User: The target is a bacterial aspartate ammonia-lyase, or possibly one domain of it. Where does this nanobody sit on it?

Target: MSGQDRKYMTQWSAQFFAAAELARRGYLVSLTLGNAPSADLIVQSPKGTRFTVDVKGQATKNFWLIQKREANPAAHFFILVYLPKSYDPPWYFIVPSDELMKKREEYARKIISRGRPYRDDLGGINWSTAHEYRDKWDCLPP

Starting nanobody: DVQLQESGGGLVQAGGSLRLSCAASGSISDIHIIGWWRQAPGKEREFVARIRNRTKKLLADSVKGRFTISIDSAENTLALQMNRLKPEDTAVYYCFALYRDLYWGQGTQVTVSS

This is the structural model for those sequences.
């Protein structure tokens, strides 16, 4: 299996795991299957709040590549899914999109302040930054 | 559904203060995210501040240290205390809430003269 095939399967696995975990927690979830430009999941909370989710999956404890997105102030979230190669249960990092974009910008400012060139197409957040959001399911509308 | 009504806008000299309020028709404790955006003439809306899950505050860098966001549970209102106001803070300020759907108020004008 090529490295590209492995990344593809990791991303799909992450979407299925995130959807299943949301469903287990009482959320109504629809996968867009790539047919929506702004979201991987369309979600309704147990109390009826509607929001959207982008899912990012990776199999290593590395930097998270996160594309810059225009602000969606309240109705969009990221779920970052770490999939251990041991097949232990996934780790989930639940991050409101406005907070994620702010953390992404803070990373960029650190790189620039150190006199390094910054490539925004390779922007994102460090593993340690994402880890602060581990299992923060209370970030989502209840 | 939630109805939002802003108040407290007006004209103020640079360096002055204003306090905005946003009254909500439903209980604010049921609103997952509530906050403020602003729009100056001819510009796109700009994020100002919000509270998530009643306690998690986020403020835009342009207002951090000058503005404070809070919830008054007894009055069922969201407040924005604006200190050390600058002419560039001139805008219509909108209250917003994520409760089932995203709701917006009608806006209140803040004008800061030099």
């Amino acid at each position: 299996m090529s490295g590209q095939d492995r990344k593809y399967m990791t991303q799909w696995s992450a979407q299925f795991f995130a959807a299943a975990e949301l469903a287990r927690r009482g959320y109504l979830v629809s996968l867009t299957l790539g047919n929506a430009p702004s979201a991987d999941l369309i979600v309704q909370s147990p109390k009826g709040t509607r929001f959207t989710v982008d899912v990012k999956g990776q199999a290593t404890k590395n930097f998270w590549l996160i594309q810059k997105r225009e602000a969606n102030p309240a109705a969009h979230f990221f779920i970052l899914v770490y999939l251990p190669k041991s097949y232990d249960p996934p780790w989930y990092f639940i991050v409101p999109s406005d907070e994620l974009m702010k953390k992404r910008e803070e990373y960029a400012r650190k790189i620039i302040s150190r006199g390094r060139p910054y490539r925004d197409d390779l922007g994102g957040i460090n593993w340690s930054t994402a880890h602060e959001y581990r299992d923060k399911w209370d970030c989502l509308p209840p | 559904d939630v109805q939002l009504q802003e108040s407290g806008g007006g004209l103020v000299q640079a360096g002055g203060s204003l306090r905005l309020s946003c009254a909500a028709s439903g209980s604010i404790s049921d609103i997952h995210i509530i906050g403020w955006w602003r729009q100056a003439p001819g510009k796109e809306r700009e994020f100002v501040a919000r509270i998530r899950n009643r306690t998690k505050k986020l403020l835009a860098d342009s207002v951090k240290g000058r503005f404070t966001i809070s919830i008054d549970s007894a009055e069922n209102t969201l407040a924005l205390q604006m200190n050390r106001l600058k002419p560039e803070d001139t805008a219509v300020y909108y209250c917003f809430a994520l409760y089932r759907d995203l709701y917006w108020g009608q806006g209140t004008q803040v004008t800061v003269s030099s």

Model: The site spans a strand (Gly48 to Arg50), a loop (Ala71 to Ala75), a charged helix (Asp98 to Arg109) and the target's tail (Cys139 to Pro142). Numbering is sequential along each chain and follows no antibody scheme. All structures and binding effects here are predictions, so experiments might disagree.

User: What happens on mutating the binder's arginine 100 to lysine?

Model: The mutation is predicted to be beneficial, and this mutant becomes the parent sequence. Either residue at this CDR3 position rests against target Gly48 and hydrogen bonds through its backbone to Thr49 and Arg50, so the contacts don't explain the gain.

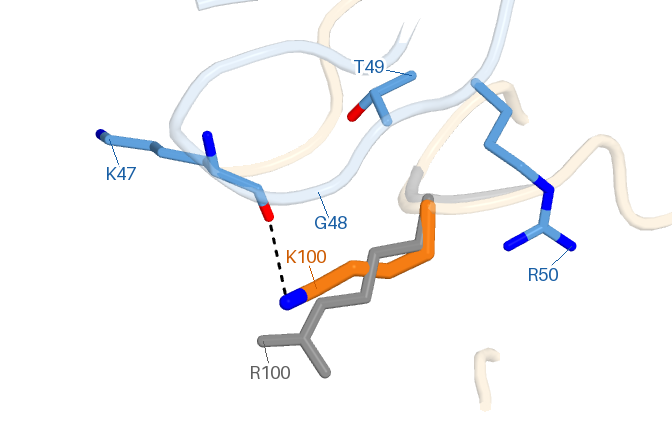
Arginine 100 to lysine near target Lys47 to Arg50, with the old side chain gray, the new one orange and target residues blue. In every panel, a dashed line is a polar contact in that particular model; only those that persist from model to model count as bonds in the text.

User: What about arginine 50 to tyrosine in the binder?

Model: That is predicted to diminish binding, so arginine stays. In CDR2 it forms salt bridges with target Asp98 and Glu99. Tyrosine touches both and hydrogen bonds to Glu99, but a neutral ring probably suits this acidic pair less well. Binder Asp61 also ends up near the similarly charged target Glu106.

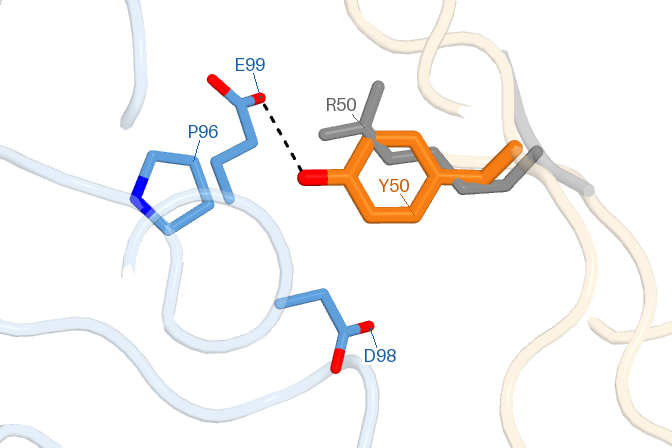
Arginine 50 to tyrosine, with target Pro96, Asp98 and Glu99.

User: And histidine 32 to phenylalanine?

Model: This is predicted to boost binding and joins the parent sequence. The CDR1 histidine hydrogen bonds to the backbone of target Cys139 and lies against Leu140, Pro141 and Pro142. Phenylalanine gives up the bond while touching the same residues, suggesting that this largely nonpolar tail prefers a more hydrophobic ring.

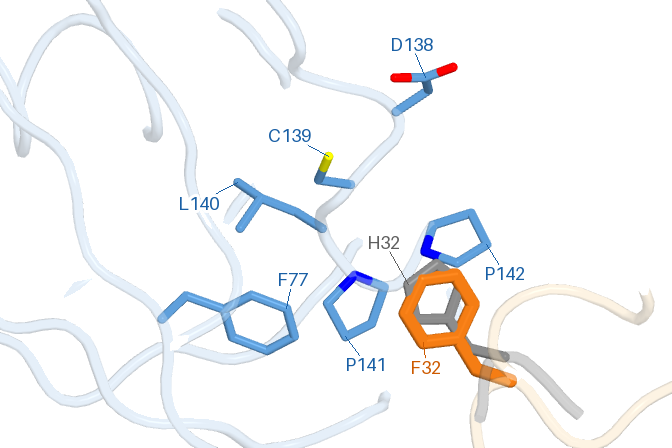
Histidine 32 to phenylalanine, with target Phe77 and Asp138 to Pro142.

User: How does asparagine 53 to glycine fare?

Model: It is predicted to be neutral, and the parent sequence keeps asparagine. Neither residue at this CDR2 position makes lasting contact with the target.

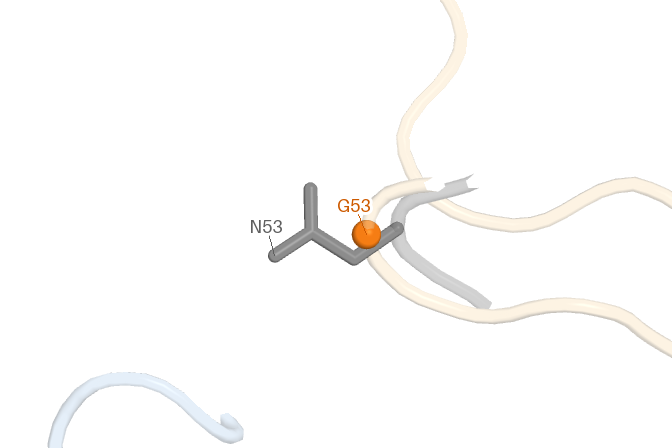
Asparagine 53 to glycine, with no target residue near enough to draw.

User: What does leucine 102 to tryptophan do?

Model: It is predicted to be strongly deleterious and is dropped. The CDR3 leucine only grazes target Asn72 and Ala74, whereas tryptophan presses against Pro73 and Ala74. Despite the added contact, the large ring may be hard to accommodate beside this loop.

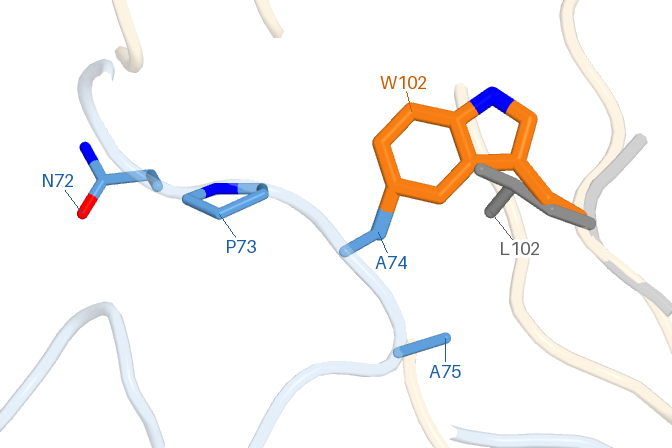
Leucine 102 to tryptophan beside target Asn72 to Ala75.

User: And phenylalanine 32 to valine?

Model: Binding is predicted to diminish sharply, so phenylalanine stays. Valine still meets target Pro141 and Pro142 and picks up Thr49, but loses Cys139 and Leu140. A short, branched side chain probably cannot cover the tail as the ring does.

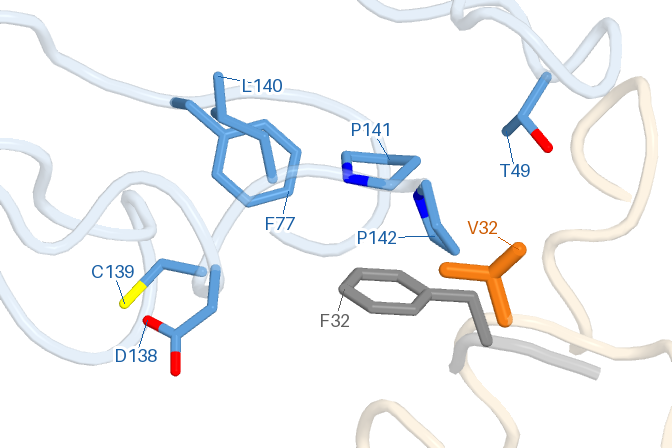
Phenylalanine 32 to valine, with target Thr49, Phe77 and Asp138 to Pro142.

User: What about lysine 100 to serine?

Model: This mutant is predicted to be deleterious and is set aside. Serine retains the backbone hydrogen bond with target Arg50, and binder Tyr99 gains one to Thr49, but the contact with Gly48 goes. A long side chain may help by lying along the target strand.

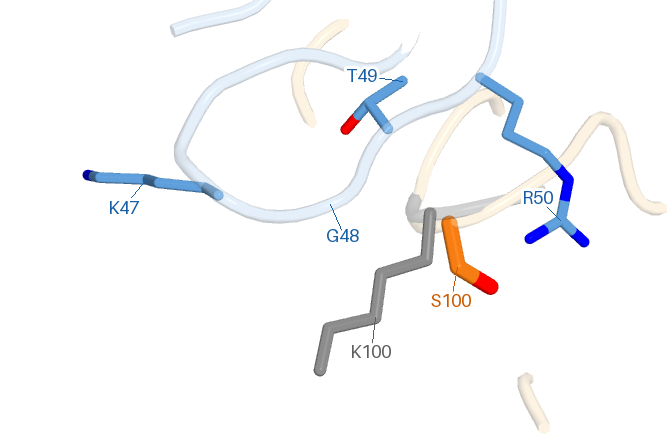
Lysine 100 to serine beside target Lys47 to Arg50.

User: What if leucine 98 to glutamine comes with lysine 100 to alanine?

Model: Together they are predicted to diminish binding, and neither is kept. In CDR3, glutamine holds leucine's contact with target Ala75 but loses Thr49, while alanine only brushes the strand that lysine engages. Binder Phe96 also leaves target Ala74, though new contacts form with Pro73 and Phe77. A looser hold on the strand may be responsible, but the two effects can't be separated.

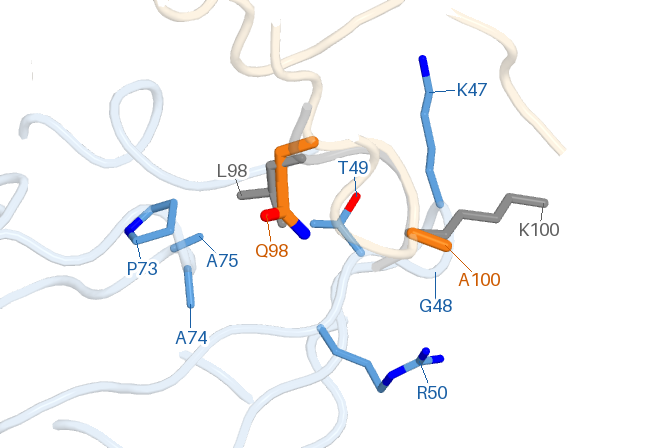
Leucine 98 to glutamine and lysine 100 to alanine, with target Lys47 to Arg50 and Pro73 to Ala75.

User: And arginine 54 to leucine?

Model: The prediction is deleterious, so arginine remains. Neither residue at this CDR2 position touches the target consistently, which leaves the loss unexplained.

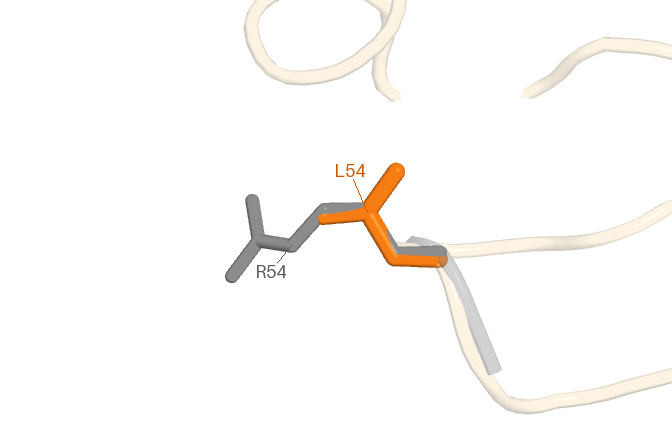
Arginine 54 to leucine, with no target residue within drawing range.

User: How about isoleucine 31 to phenylalanine with leucine 98 to valine?

Model: The pair is predicted to boost binding, and both enter the parent sequence. Position 31 in CDR1 has no stable target contact before or after. Valine only skims target Thr49, Pro73 and Ala75, where leucine sits against Thr49 and Ala75. Elsewhere, binder Phe32 gains target Phe77, binder Arg52 hydrogen bonds to the Cys139 backbone, and binder Phe96 shifts from Ala74 to Pro73. The interface may be settling into a better fit, though neither mutation can be credited alone.

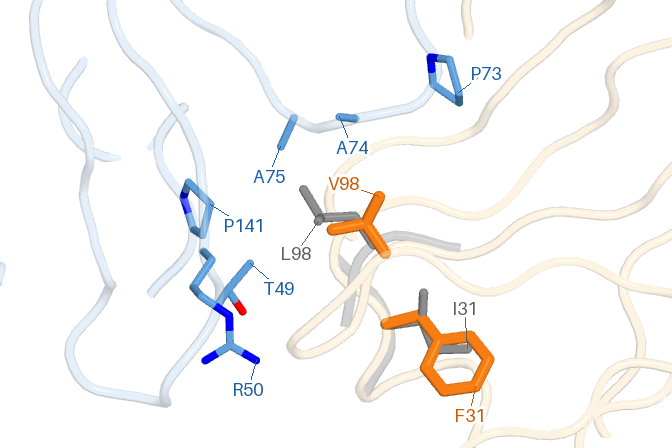
Isoleucine 31 to phenylalanine and leucine 98 to valine, with target Thr49, Arg50, Pro73 to Ala75 and Pro141.

User: And leucine 58 to phenylalanine with leucine 102 to methionine?

Model: This combination is predicted to be highly deleterious, so both leucines stay. Leu58 in CDR2 nestles against target Asp98 and Lys102, and binder Leu102 now rests on Pro73. The mutant cannot be placed reliably on the target, so its contacts and each mutation's share are unknown.

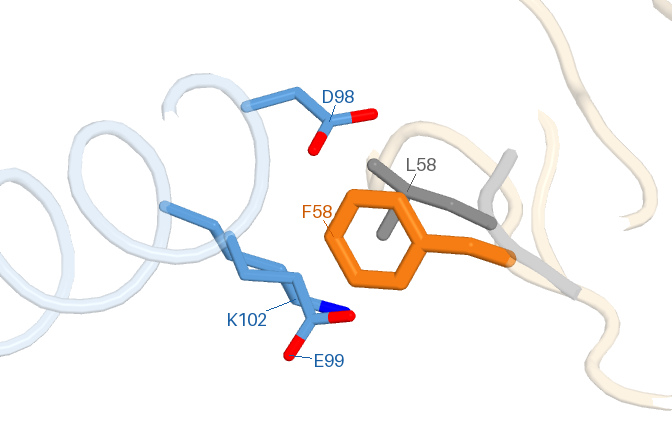
Leucine 58 to phenylalanine, with target Asp98, Glu99 and Lys102.

User: What does arginine 52 to lysine do?

Model: It is predicted to diminish binding greatly and is discarded. This CDR2 arginine touches target Pro96 and Cys139, forms a salt bridge with Glu99 and hydrogen bonds to the Cys139 backbone. The mutant has no dependable modelled position. Lysine keeps the charge, but presumably cannot bridge helix and tail as arginine's broad guanidinium group does.

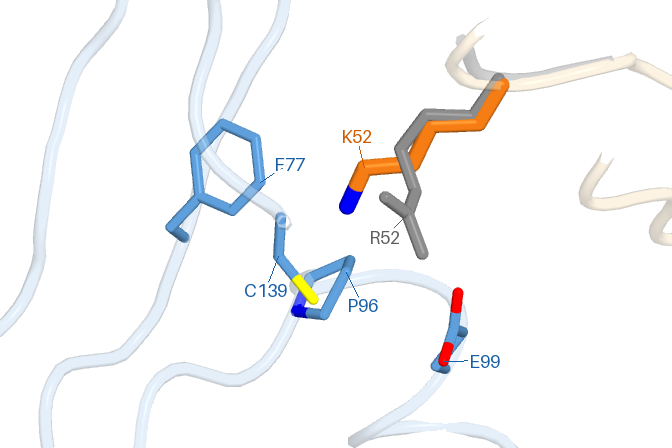
Arginine 52 to lysine, overlaid on the parent's pose, with target Phe77, Pro96, Glu99 and Cys139.

User: And phenylalanine 32 to methionine?

Model: A strongly deleterious effect is predicted, and phenylalanine is retained. Its ring lies against target Phe77, Leu140, Pro141 and Pro142, while the mutant's placement is uncertain. Methionine is hydrophobic too, so the flat, rigid shape probably matters.

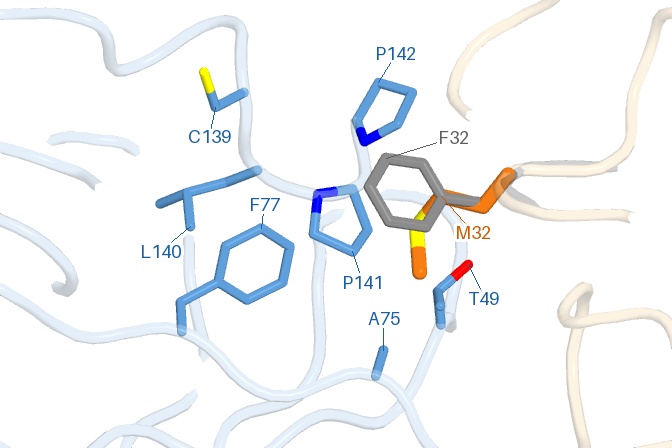
Phenylalanine 32 to methionine, overlaid on the parent's pose, with target Thr49, Ala75, Phe77 and Cys139 to Pro142.

User: How does leucine 102 to tyrosine fare?

Model: It is predicted to diminish binding severely and isn't adopted. Tyrosine trades target Pro73 for Ala74 and Ala75, hydrogen bonding to the latter's backbone. Meanwhile binder Arg52 loses its bond to Cys139, and binder Glu44 approaches the likewise negative target Glu70. As with tryptophan, a bulky ring here may disturb the wider fit.

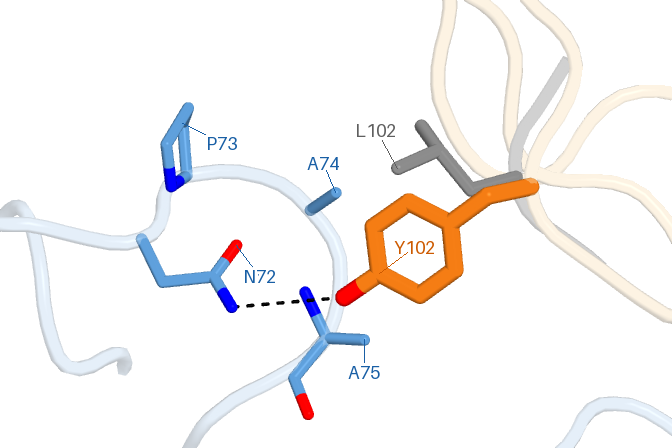
Leucine 102 to tyrosine beside target Asn72 to Ala75.

User: What about lysine 100 to serine in the current parent sequence?

Model: Here it is predicted to be strongly deleterious, so lysine stays. Serine hardly reaches the target strand, losing both the Gly48 contact and the backbone bond with Arg50. That bond survives in the earlier serine mutant, which may explain why the same mutation costs more in this background.

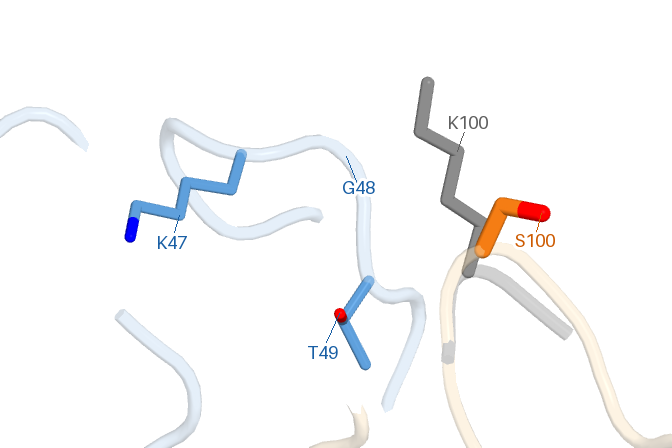
Lysine 100 to serine, with target Lys47, Gly48 and Thr49.

User: And leucine 58 to asparagine with aspartate 101 to tyrosine?

Model: Predicted binding diminishes steeply, and neither is carried forward. Asparagine replaces leucine's packing against target Asp98 and Lys102 with hydrogen bonds. In CDR3, tyrosine leans on target Arg50 but forfeits aspartate's salt bridge to it. Also lost are the salt bridges from binder Arg50 to Glu99 and binder Asp61 to Lys102, and binder Arg52's bond to Cys139. Weaker charge pairing is a plausible cause, though neither mutation is isolated.

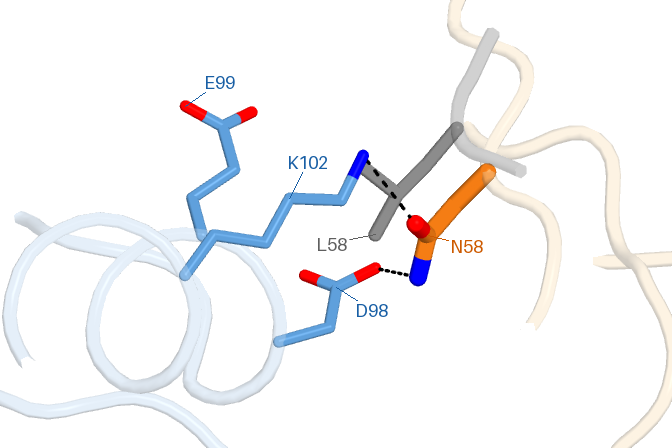
Leucine 58 to asparagine, with target Asp98, Glu99 and Lys102.

User: What does leucine 59 to isoleucine do?

Model: The mutation is predicted to be neutral, leaving the parent sequence unchanged. This CDR2 leucine has only glancing contact with target Lys102. Isoleucine's backbone hydrogen bonds to that lysine, with no evident benefit.

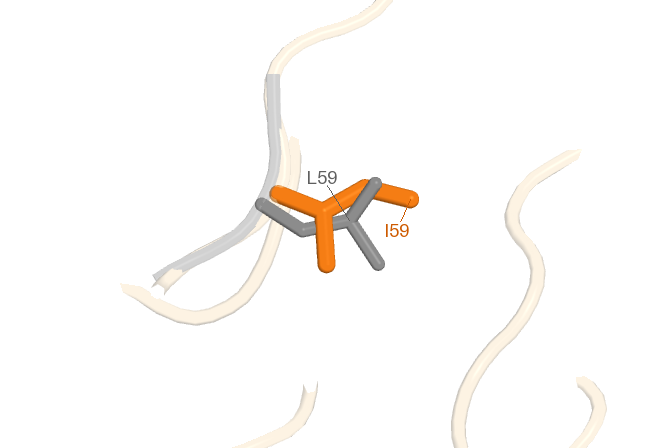
Leucine 59 to isoleucine, with no target residue close enough to show.

User: And isoleucine 33 to tryptophan with arginine 50 to glutamine?

Model: They are predicted to be severely deleterious and are not kept. Ile33 in CDR1 just brushes target Ala75, while binder Arg50 pairs with Asp98 and Glu99. No trustworthy arrangement emerges for the mutant. Losing the charge could hurt, as tyrosine at 50 suggests, but so could tryptophan's bulk.

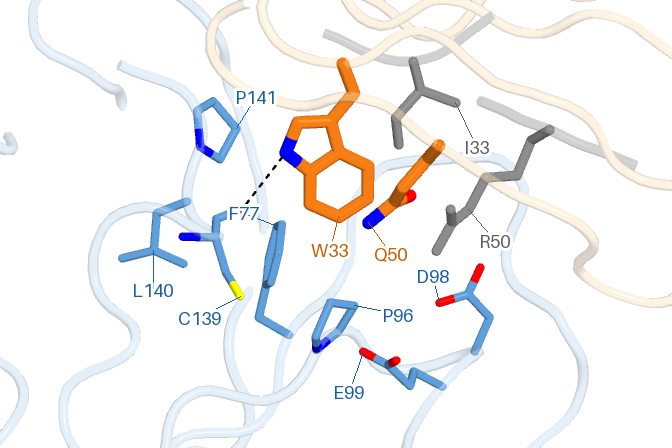
Isoleucine 33 to tryptophan and arginine 50 to glutamine, with target Phe77, Pro96, Asp98, Glu99 and Cys139 to Pro141.

User: Which design is best overall?

Model: It combines isoleucine 31 to phenylalanine, histidine 32 to phenylalanine, leucine 98 to valine and arginine 100 to lysine. Together these are predicted to boost binding greatly over the start, and the interface is modelled with confidence.

Final nanobody: DVQLQESGGGLVQAGGSLRLSCAASGSISDFFIIGWWRQAPGKEREFVARIRNRTKKLLADSVKGRFTISIDSAENTLALQMNRLKPEDTAVYYCFAVYKDLYWGQGTQVTVSS

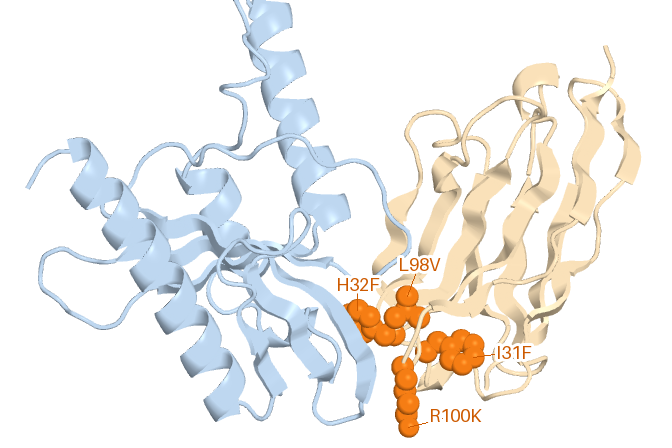
The final complex, with the target pale blue, the binder pale orange and side chains that differ from the start as orange spheres.

User: So what does this target want from a binder?

Model: The predictions favor phenylalanine at binder position 32 against target Phe77 and the tail, and arginines at 50 and 52 facing the helix's acidic patch. Along the target strand, they favor a long side chain at 100, lysine being the best tried, with its backbone bonded to target Arg50. Leucine suits position 102, joining framework Trp37 and Trp104 and CDR3 Phe96 around target Pro73. Binder Phe31 with Val98 is favored as a pair, and the case for keeping Leu58 and Asp101 also rests on double mutants.

They disfavor valine or methionine at 32, lysine at 52, uncharged residues at 50, short side chains at 100, large aromatics at 102 and, for unclear reasons, leucine at 54. Above all, they argue against gaining a local contact at the expense of the salt bridges and backbone hydrogen bonds already in place.